Fitting an antibody to an acidic patch on a barstar domain

How does a binder grip a surface crowded with carboxylates? Each one gives up water when buried and needs a polar partner in return. This site, on a barstar (barnase inhibitor) domain-containing protein from Bacillota, mixes such acids with arginines, tryptophans and valines, so charge and shape must be matched together.

Target sequence: MSEEIKNIIQYITNKDLVSIKMKLKSNDKIHIVELDGTYIKSWEDYICEIQNRFKFPTSCLDSVDRYLDWMRDLEWLDKEEFVLIINHFNDFCNDNPKIKEEIISDYENVILPFWQDEVKNVVVDGKAKHFLVYLVG

Starting antibody Fv: VH: QVQLKQSGPGLVQPSQSLSITCTVSGFPRTDDPVHWVRQSPGKGLEWLGVIWFRGEADYNTPFTSRLSINKDNSKSQVFFKMNSLQSNDTAIYYCARGYSGSVGYFAYWGQGTLVTVSA VL: DILLTQSPVILSVSPGERVSFSCRASQSVNKFLHWYQQRTNGSPRLLIKYATTLISGIPSRFSGSGSGTDFTLSINSVESEDIADYYCQQSGGLPFTFGAGTKLELK

Co-folded model of the target and the binder:
């Protein structure tokens, strides 16, 4: 029996984040992406950061589906766990609240469930991986 | 035991349409991206397009006006349709995909469909 | 489009020799370059992904190196079953593109 993985979005404080980052720093098998919501106002800002930080092979500026397929891949990172941290979440995508909602919904309904469960069903010998999202207020 | 099985005609008249069905088997779900590649003696291997997991497609620029790729996930099928074929479209047409969850390389290939466009 | 230039066009070698296949990209594709073998009447067969990662089931005499724009596929000691065409393919930009291939033949 494999251990159960729970991939959820967590709303946390800056104090909580300090503790979490201390635990994460010592593990080189975790891919950590930390965004500053004060500099991310739109889809363009978000996807440019994500492409760079997750090292996507192709641009996804004009395609959400391509972005979602790359986020369900990540094989090139050669990592066992993924962590997304969005600092100053209240400022994140504040120029386009609908895009903010869609980005978060895609983590909840597409990306996190894929890595928690779906990968085991659709990938030959697929293994669930932690993908954690921390939204920092 | 992953297989991509292709069906469709081999001989096509000029200006007519080509339709190829790629049936994916060996996985519980077949919504991963499927690419189309053709191979001709003069042009070699040529990437034609891809259909992404939610059904959006990308096409190589020369084909955007005459190529459509669609799918039916309930049947694990991807449909390739290209209109207005000419003699220089004679090639072997492949569907291809990566390992499940992998997008950028082609671990699994269909058997190929030889398409000959009569002069 | 990212042009992939493969050289040489033909490699003629004796069994047991080491061979190298070159692929050069017109702009950086980072490590997003993959190698295929194609035997007569067969579909392409993936050998190497991400420039250097050998695919499970491919003999260890095959290896890949390079990043950015210059890539090499090597066979340490050629065997008769390696007679085929070899192609590189990039996924560092859309459209994906292939090189024109290098034919390996035995003397």
């Amino acid at each position: 029996m494999s251990e159960e993985i729970k991939n959820i979005i967590q709303y946390i404080t800056n104090k909580d984040l300090v503790s979490i980052k201390m635990k994460l720093k010592s593990n080189d098998k975790i891919h950590i992406v930390e965004l500053d919501g004060t500099y991310i106002k739109s889809w363009e800002d978000y996807i440019c950061e994500i492409q760079n930080r997750f090292k996507f092979p192709t641009s996804c500026l004009d395609s959400v589906d391509r972005y979602l397929d790359w986020m369900r891949d990540l094989e090139w990172l050669d990592k066992e766990e993924f962590v997304l941290i969005i600092n100053h979440f209240n400022d994140f995508c504040n120029d386009n609240p609908k895009i903010k909602e869609e980005i978060i919904s895609d983590y909840e309904n597409v990306i996190l469930p894929f890595w928690q469960d779906e990968v085991k069903n659709v990938v030959v010998d697929g293994k669930a991986k932690h993908f954690l999202v921390y939204l920092v207020g | 035991q992953v297989q991509l099985k292709q069906s469709g005609p081999g001989l096509v008249q000029p200006s007519q349409s080509l339709s190829i069905t790629c049936t994916v088997s060996g996985f519980p779900r077949t919504d991963d991206p499927v690419h189309w590649v053709r191979q001709s003696p003069g042009k070699g291997l040529e990437w034609l397009g891809v259909i992404w997991f939610r059904g959006e497609a990308d096409y190589n620029t020369p084909f955007t006006s005459r190529l459509s790729i669609n799918k039916d996930n309930s049947k694990s099928q991807v449909f390739f349709k290209m209109n207005s074929l000419q003699s220089n479209d004679t090639a072997i047409y492949y569907c291809a995909r990566g390992y499940s969850g992998s997008v950028g390389y082609f671990a699994y290939w269909g058997q190929g469909t030889l398409v000959t466009v009569s002069a | 489009d990212i042009l992939l230039t493969q050289s040489p066009v033909i490699l003629s070698v004796s069994p047991g020799e080491r061979v190298s296949f070159s692929c050069r990209a017109s702009q950086s594709v980072n490590k997003f370059l993959h190698w295929y073998q194609q035997r007569t009447n067969g579909s392409p067969r993936l050998l190497i992904k991400y420039a250097t990662t050998l695919i499970s089931g491919i003999p260890s005499r095959f290896s890949g190196s390079g990043s950015g724009t210059d890539f090499t596929l090597s066979i340490n000691s050629v065997e008769s079953e390696d007679i085929a065409d070899y192609y590189c393919q990039q996924s560092g930009g859309l459209p994906f593109t292939f090189g024109a291939g290098t034919k390996l033949e035995l003397k």

H: and L: mark the binder's heavy and light chains, numbered sequentially along each; unprefixed residues belong to the target. Each design is compared with the best so far, the incumbent. All structures and binding outcomes here are computed, not measured.

Problem: What is the expected effect of swapping H:tryptophan 52 to tyrosine in CDR-H2?

Solution: It is expected to enhance binding, and becomes the incumbent. The smaller ring keeps Asp65 and Arg66 but releases Asp69. Nearby, H:Phe53 loses its backbone hydrogen bond to Asp69, while H:Arg54 trades packing for a salt bridge with Asp65 and H:Ser102 hydrogen-bonds to Asp73. These new polar pairings may explain the gain.

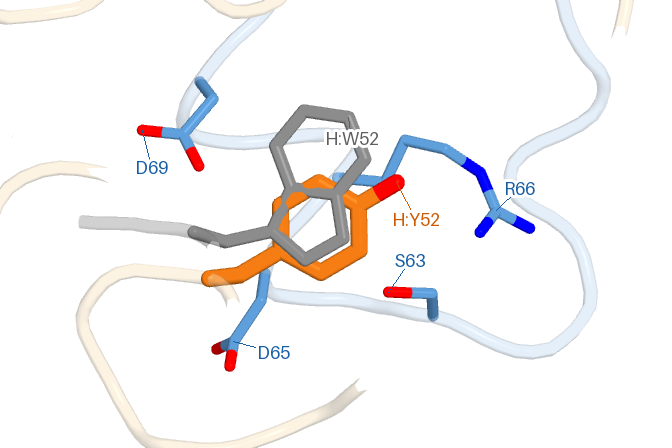
H:tryptophan 52 to tyrosine beside Asp65, Arg66 and Asp69, with the old side chain gray, the new orange and target residues blue. Dashes in these pictures mark polar contacts in a single prediction; the discussion ignores those that don't recur across predictions.

Problem: True or false: swapping H:aspartate 58 to glutamate and H:tyrosine 99 to phenylalanine weakens binding.

Solution: True, in the prediction. Position 58 in CDR-H2 still pairs with Arg66, and position 99 in CDR-H3 still lies against Val123 and Val124. H:Gly55 loses a backbone hydrogen bond to Asp65, but H:Tyr52 gains a bond to Arg66, leaving no clear cause.

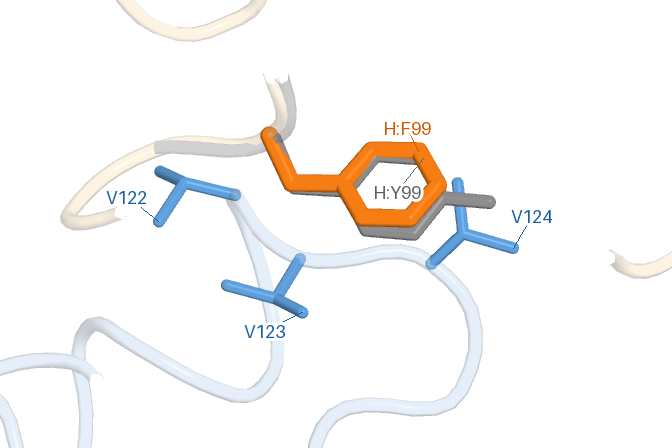
H:tyrosine 99 to phenylalanine beside Val122, Val123 and Val124.

Problem: After swapping L:threonine 53 to phenylalanine in CDR-L2, how does the design compare?

Solution: It is predicted to bind far worse. Threonine hydrogen-bonds to Glu75, whereas phenylalanine has no donor and only grazes it. Stranding that carboxylate is probably costly, and H:Arg54 also loses its Asp65 salt bridge.

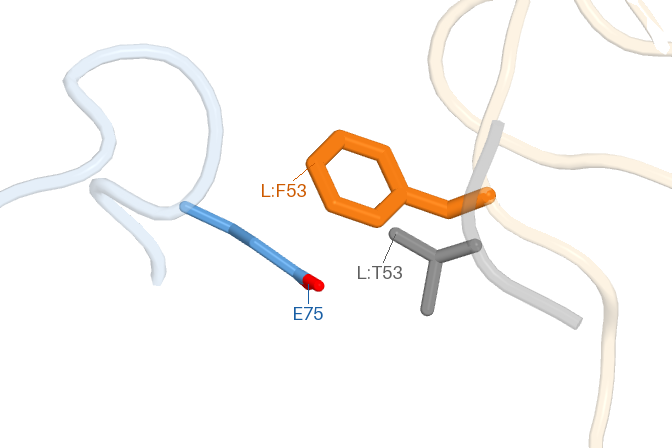
L:threonine 53 to phenylalanine near Glu75.

Problem: Are H:tyrosine 52 to phenylalanine and H:serine 100 to asparagine likely to make the binder stickier?

Solution: No, it is predicted to be far less sticky. One swap removes a hydroxyl beside Asp65 and Arg66; the other enlarges a CDR-H3 residue resting on Val122. The complex cannot be modelled reliably, so the new contacts are unknown and neither swap can be singled out.

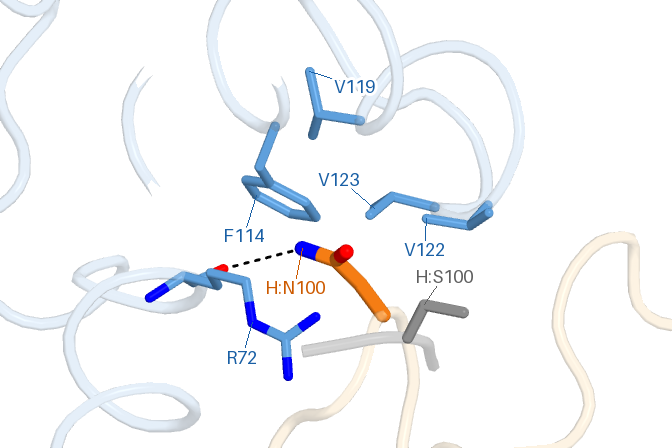
H:serine 100 to asparagine near Arg72, Phe114, Val122 and Val123.

Problem: Is the effect of H:tyrosine 105 to lysine with L:phenylalanine 96 to leucine positive, negative or null?

Solution: Positive for predicted affinity, and both swaps carry forward. In CDR-H3, tyrosine only brushes Asp73, while lysine forms a salt bridge with it. H:Val103 gains a backbone hydrogen bond to Asp73 as H:Ser102 loses its own bond there. Position 96 in CDR-L3 has no stable target contact either way. The charge pair is an appealing explanation, but neither swap is tested alone.

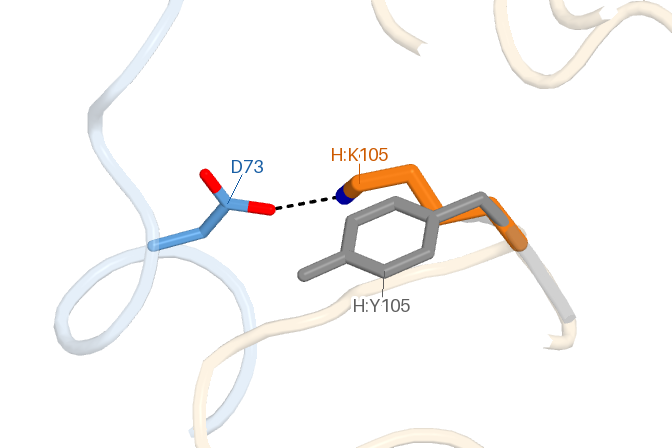
H:tyrosine 105 to lysine beside Asp73.

Problem: What should we expect from H:tyrosine 99 to phenylalanine alone?

Solution: Essentially no predicted effect, so the incumbent stays. Both rings cover Val123 and Val124, suggesting that the hydroxyl adds little against these nonpolar side chains.

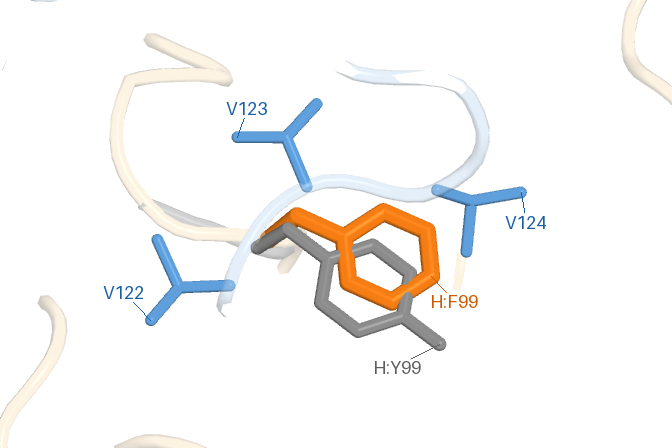
H:tyrosine 99 to phenylalanine next to Val122, Val123 and Val124.

Problem: True or false: with H:glutamate 56 to isoleucine in CDR-H2, the design falls behind the incumbent.

Solution: True, its predicted binding is far weaker. Glutamate sits near the like charge of Asp65, but hydrogen-bonds to Ser63 and the Asp65 backbone. Isoleucine merely rests against Asp65. The lost bonds apparently outweigh any relief from repulsion.

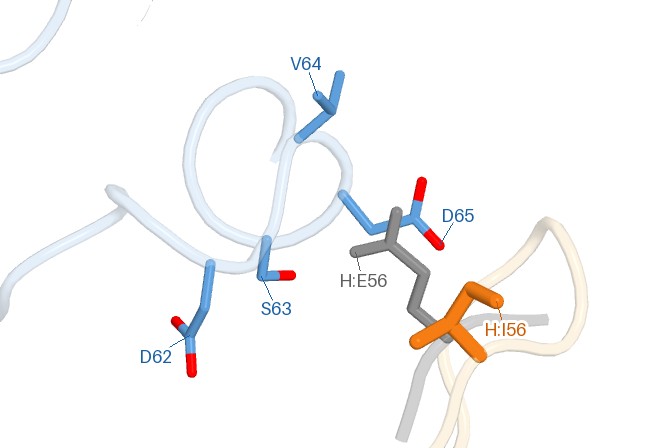
H:glutamate 56 to isoleucine beside Asp62, Ser63, Val64 and Asp65.

Problem: How does the binder compare after H:aspartate 31 to asparagine and H:tyrosine 99 to phenylalanine?

Solution: It binds worse in the model. The ring keeps Val124 but loses Val123. Since that swap alone is neutral, suspicion falls on position 31 in CDR-H1, or on the combination, although neither residue at 31 holds a lasting target contact.

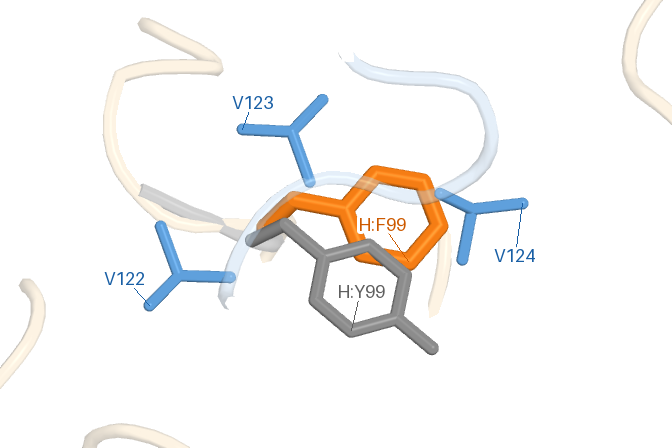
H:tyrosine 99 to phenylalanine near Val122, Val123 and Val124.

Problem: Is L:glycine 92 to tyrosine in CDR-L3 likely to make the binder stickier?

Solution: No, predicted stickiness falls. Glycine skims Pro57 and Thr58, while tyrosine settles against Pro57. The added contact does not explain the decline; perhaps the loop needs glycine's backbone freedom.

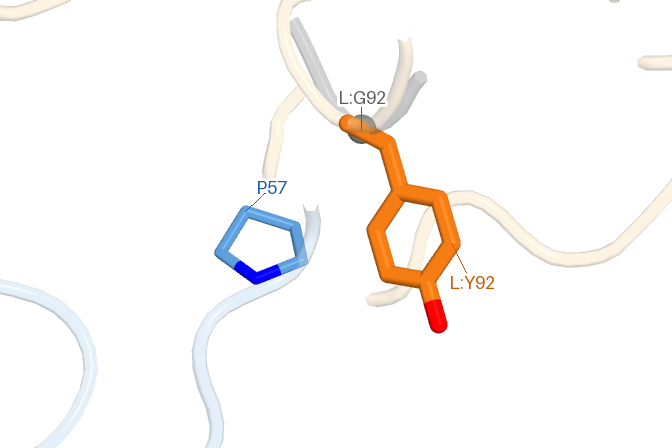
L:glycine 92 to tyrosine beside Pro57.

Problem: Is the effect of H:arginine 29 to histidine in CDR-H1 positive, negative or null?

Solution: Negative for computed affinity. Histidine retains Val122 and avoids the like-charge encounter with Arg72, but replaces the Glu118 salt bridge with a hydrogen bond and packing. A full positive charge seems worth more.

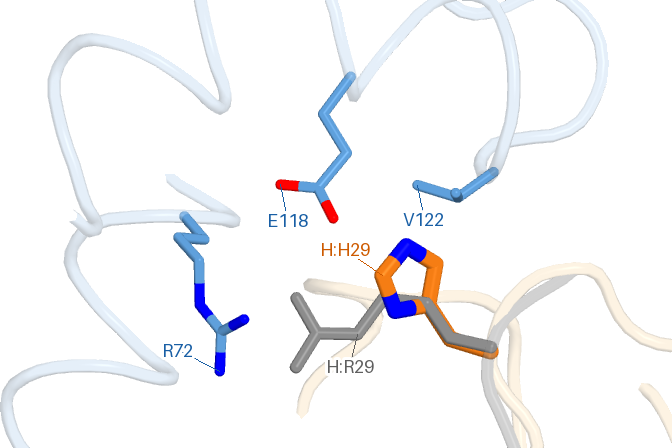
H:arginine 29 to histidine near Arg72, Glu118 and Val122.

Problem: What is the expected effect of H:serine 100 to glycine?

Solution: Binding is expected to diminish. Serine nestles against Val122, while glycine only skims Phe114, Val122 and Val123. H:Tyr52 and L:Leu94 also slip off Arg66, suggesting that the loosening spreads.

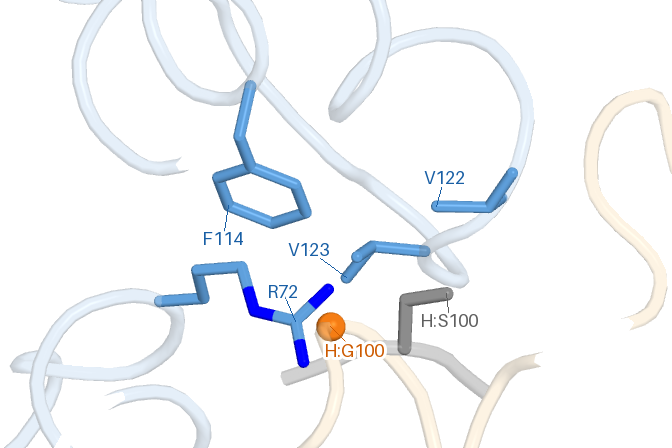
H:serine 100 to glycine near Arg72, Phe114, Val122 and Val123.

Problem: True or false: H:proline 33 to alanine in CDR-H1 leaves the design binding less well.

Solution: False, it is predicted to bind better and becomes the incumbent. Both residues make only glancing contact with Asp69, so contacts offer no explanation. Removing proline's ring may let the backbone settle more comfortably.

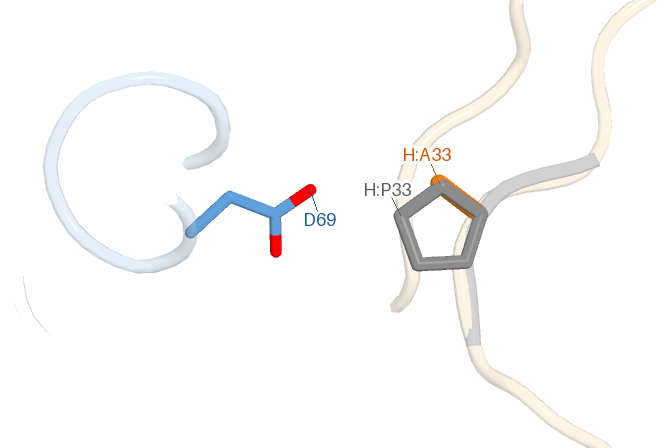
H:proline 33 to alanine near Asp69.

Problem: How does the design compare after H:tyrosine 99 to phenylalanine and H:serine 100 to glycine?

Solution: It is modelled to bind far worse. Tyrosine now spans Val122, Val123 and Val124, but phenylalanine keeps only Val123. Position 100 leaves Val122, and H:Val103 loses its backbone bond to Asp73. CDR-H3 appears to lose its seating.

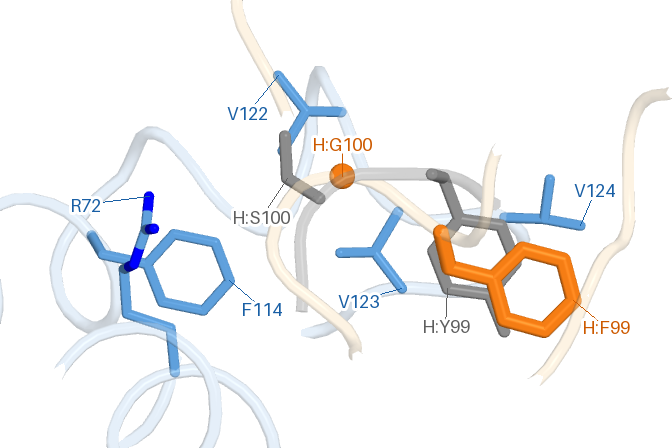
H:tyrosine 99 to phenylalanine and H:serine 100 to glycine near Phe114, Val122, Val123 and Val124.

Problem: Are H:aspartate 58 to glutamate and L:lysine 31 to asparagine likely to add stickiness?

Solution: No, they are predicted to reduce it. Either acid pairs with Arg66 while lying near Asp62. In CDR-L1, lysine lies against Trp76, which the shorter asparagine hardly reaches, a plausible source of the loss.

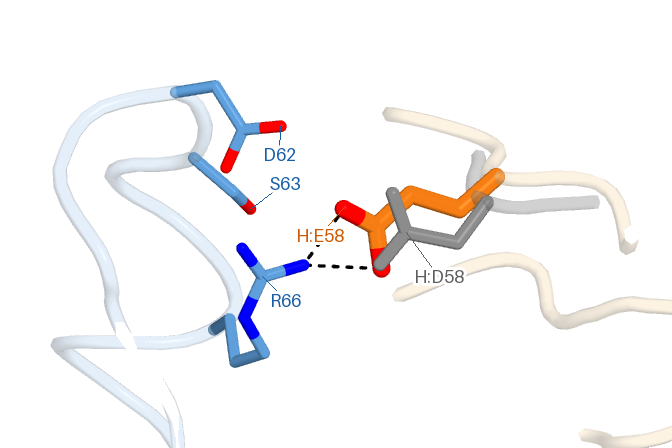
H:aspartate 58 to glutamate beside Asp62, Ser63 and Arg66.

Problem: Is the effect of H:aspartate 31 to asparagine with L:leucine 94 to aspartate positive, negative or null?

Solution: Negative, by prediction. In CDR-L3, leucine's packing against Arg66 gives way to a salt bridge and contact with Thr58. Arg66 already has H:Asp58, so another acid may add little. But position 31, still without stable target contact, could also be responsible.

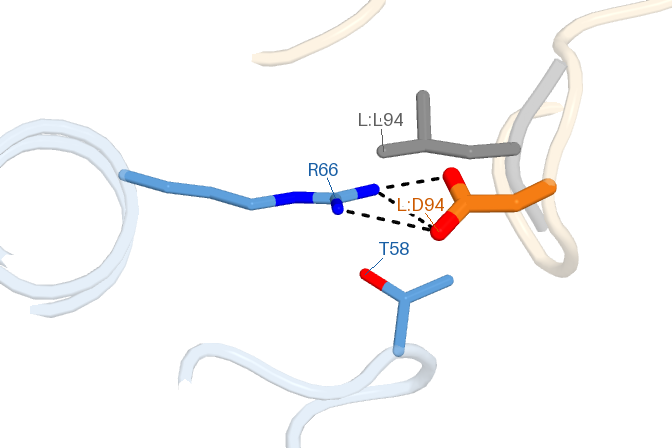
L:leucine 94 to aspartate beside Thr58 and Arg66.

Problem: What is expected from H:serine 100 to glycine alone, with H:Ala33 now in place?

Solution: A large predicted drop in binding. Firm contact with Val122 again fades to a graze. This swap is thus enough to account for the loss seen when it accompanies H:Phe99.

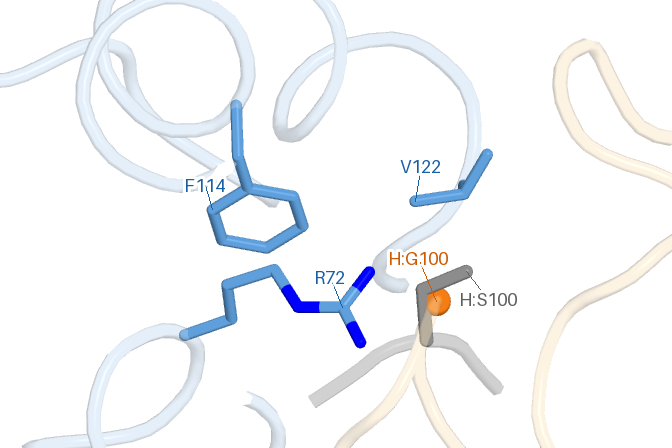
H:serine 100 to glycine near Arg72, Phe114 and Val122.

Problem: True or false: H:aspartate 58 to glutamate alone weakens binding.

Solution: False, predicted binding is about the same, and the incumbent stays. Both acids reach Arg66 and sit near Asp62. This points to L:Asn31, or the combination, in the design that pairs those swaps.

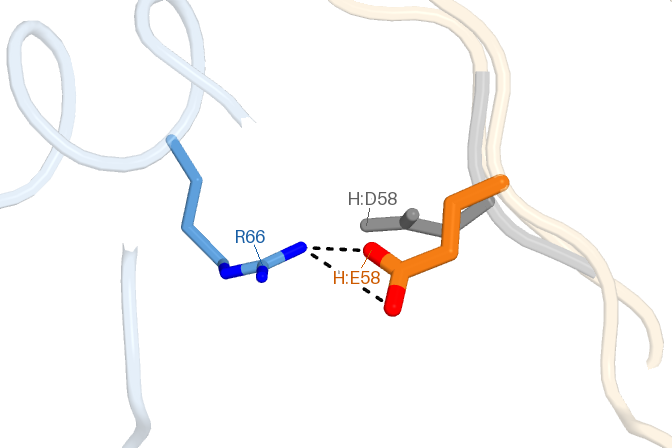
H:aspartate 58 to glutamate beside Arg66.

The best design carries H:proline 33 to alanine, H:tryptophan 52 to tyrosine, H:tyrosine 105 to lysine and L:phenylalanine 96 to leucine. It is predicted to bind far better than the start, with a confidently modelled interface.

Final sequence: VH: QVQLKQSGPGLVQPSQSLSITCTVSGFPRTDDAVHWVRQSPGKGLEWLGVIYFRGEADYNTPFTSRLSINKDNSKSQVFFKMNSLQSNDTAIYYCARGYSGSVGKFAYWGQGTLVTVSA VL: DILLTQSPVILSVSPGERVSFSCRASQSVNKFLHWYQQRTNGSPRLLIKYATTLISGIPSRFSGSGSGTDFTLSINSVESEDIADYYCQQSGGLPLTFGAGTKLELK

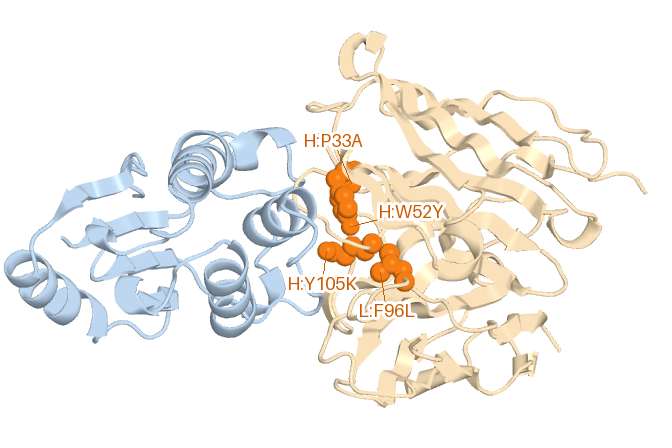
The final complex, with the target pale blue, the binder pale orange and side chains that differ from the start as orange spheres.

What does this target want? The predictions favor positive partners for its acids: H:Arg29 for Glu118, H:Arg54 for Asp65 and Asp106, H:Lys105 for Asp73 and L:Lys49 for Glu75. Its arginines pair with acids, Arg72 with H:Asp32 and Arg66 with either acid at H:58. Hydrogen-bonding side chains are favored at H:56 and L:53, where hydrophobic replacements are predicted to cost heavily.

For shape, the predictions favor tyrosine over tryptophan at H:52, alanine over proline at H:33, and a ring at H:99 with serine at H:100 against the valines. H:Phe53 covers Leu68, while L:Lys31 and L:Phe32 cover Trp76. Avoid glycine at H:100 and tyrosine at L:92, be wary of changing H:Asp31, and check what a residue bonds to before removing it for sitting near a like charge.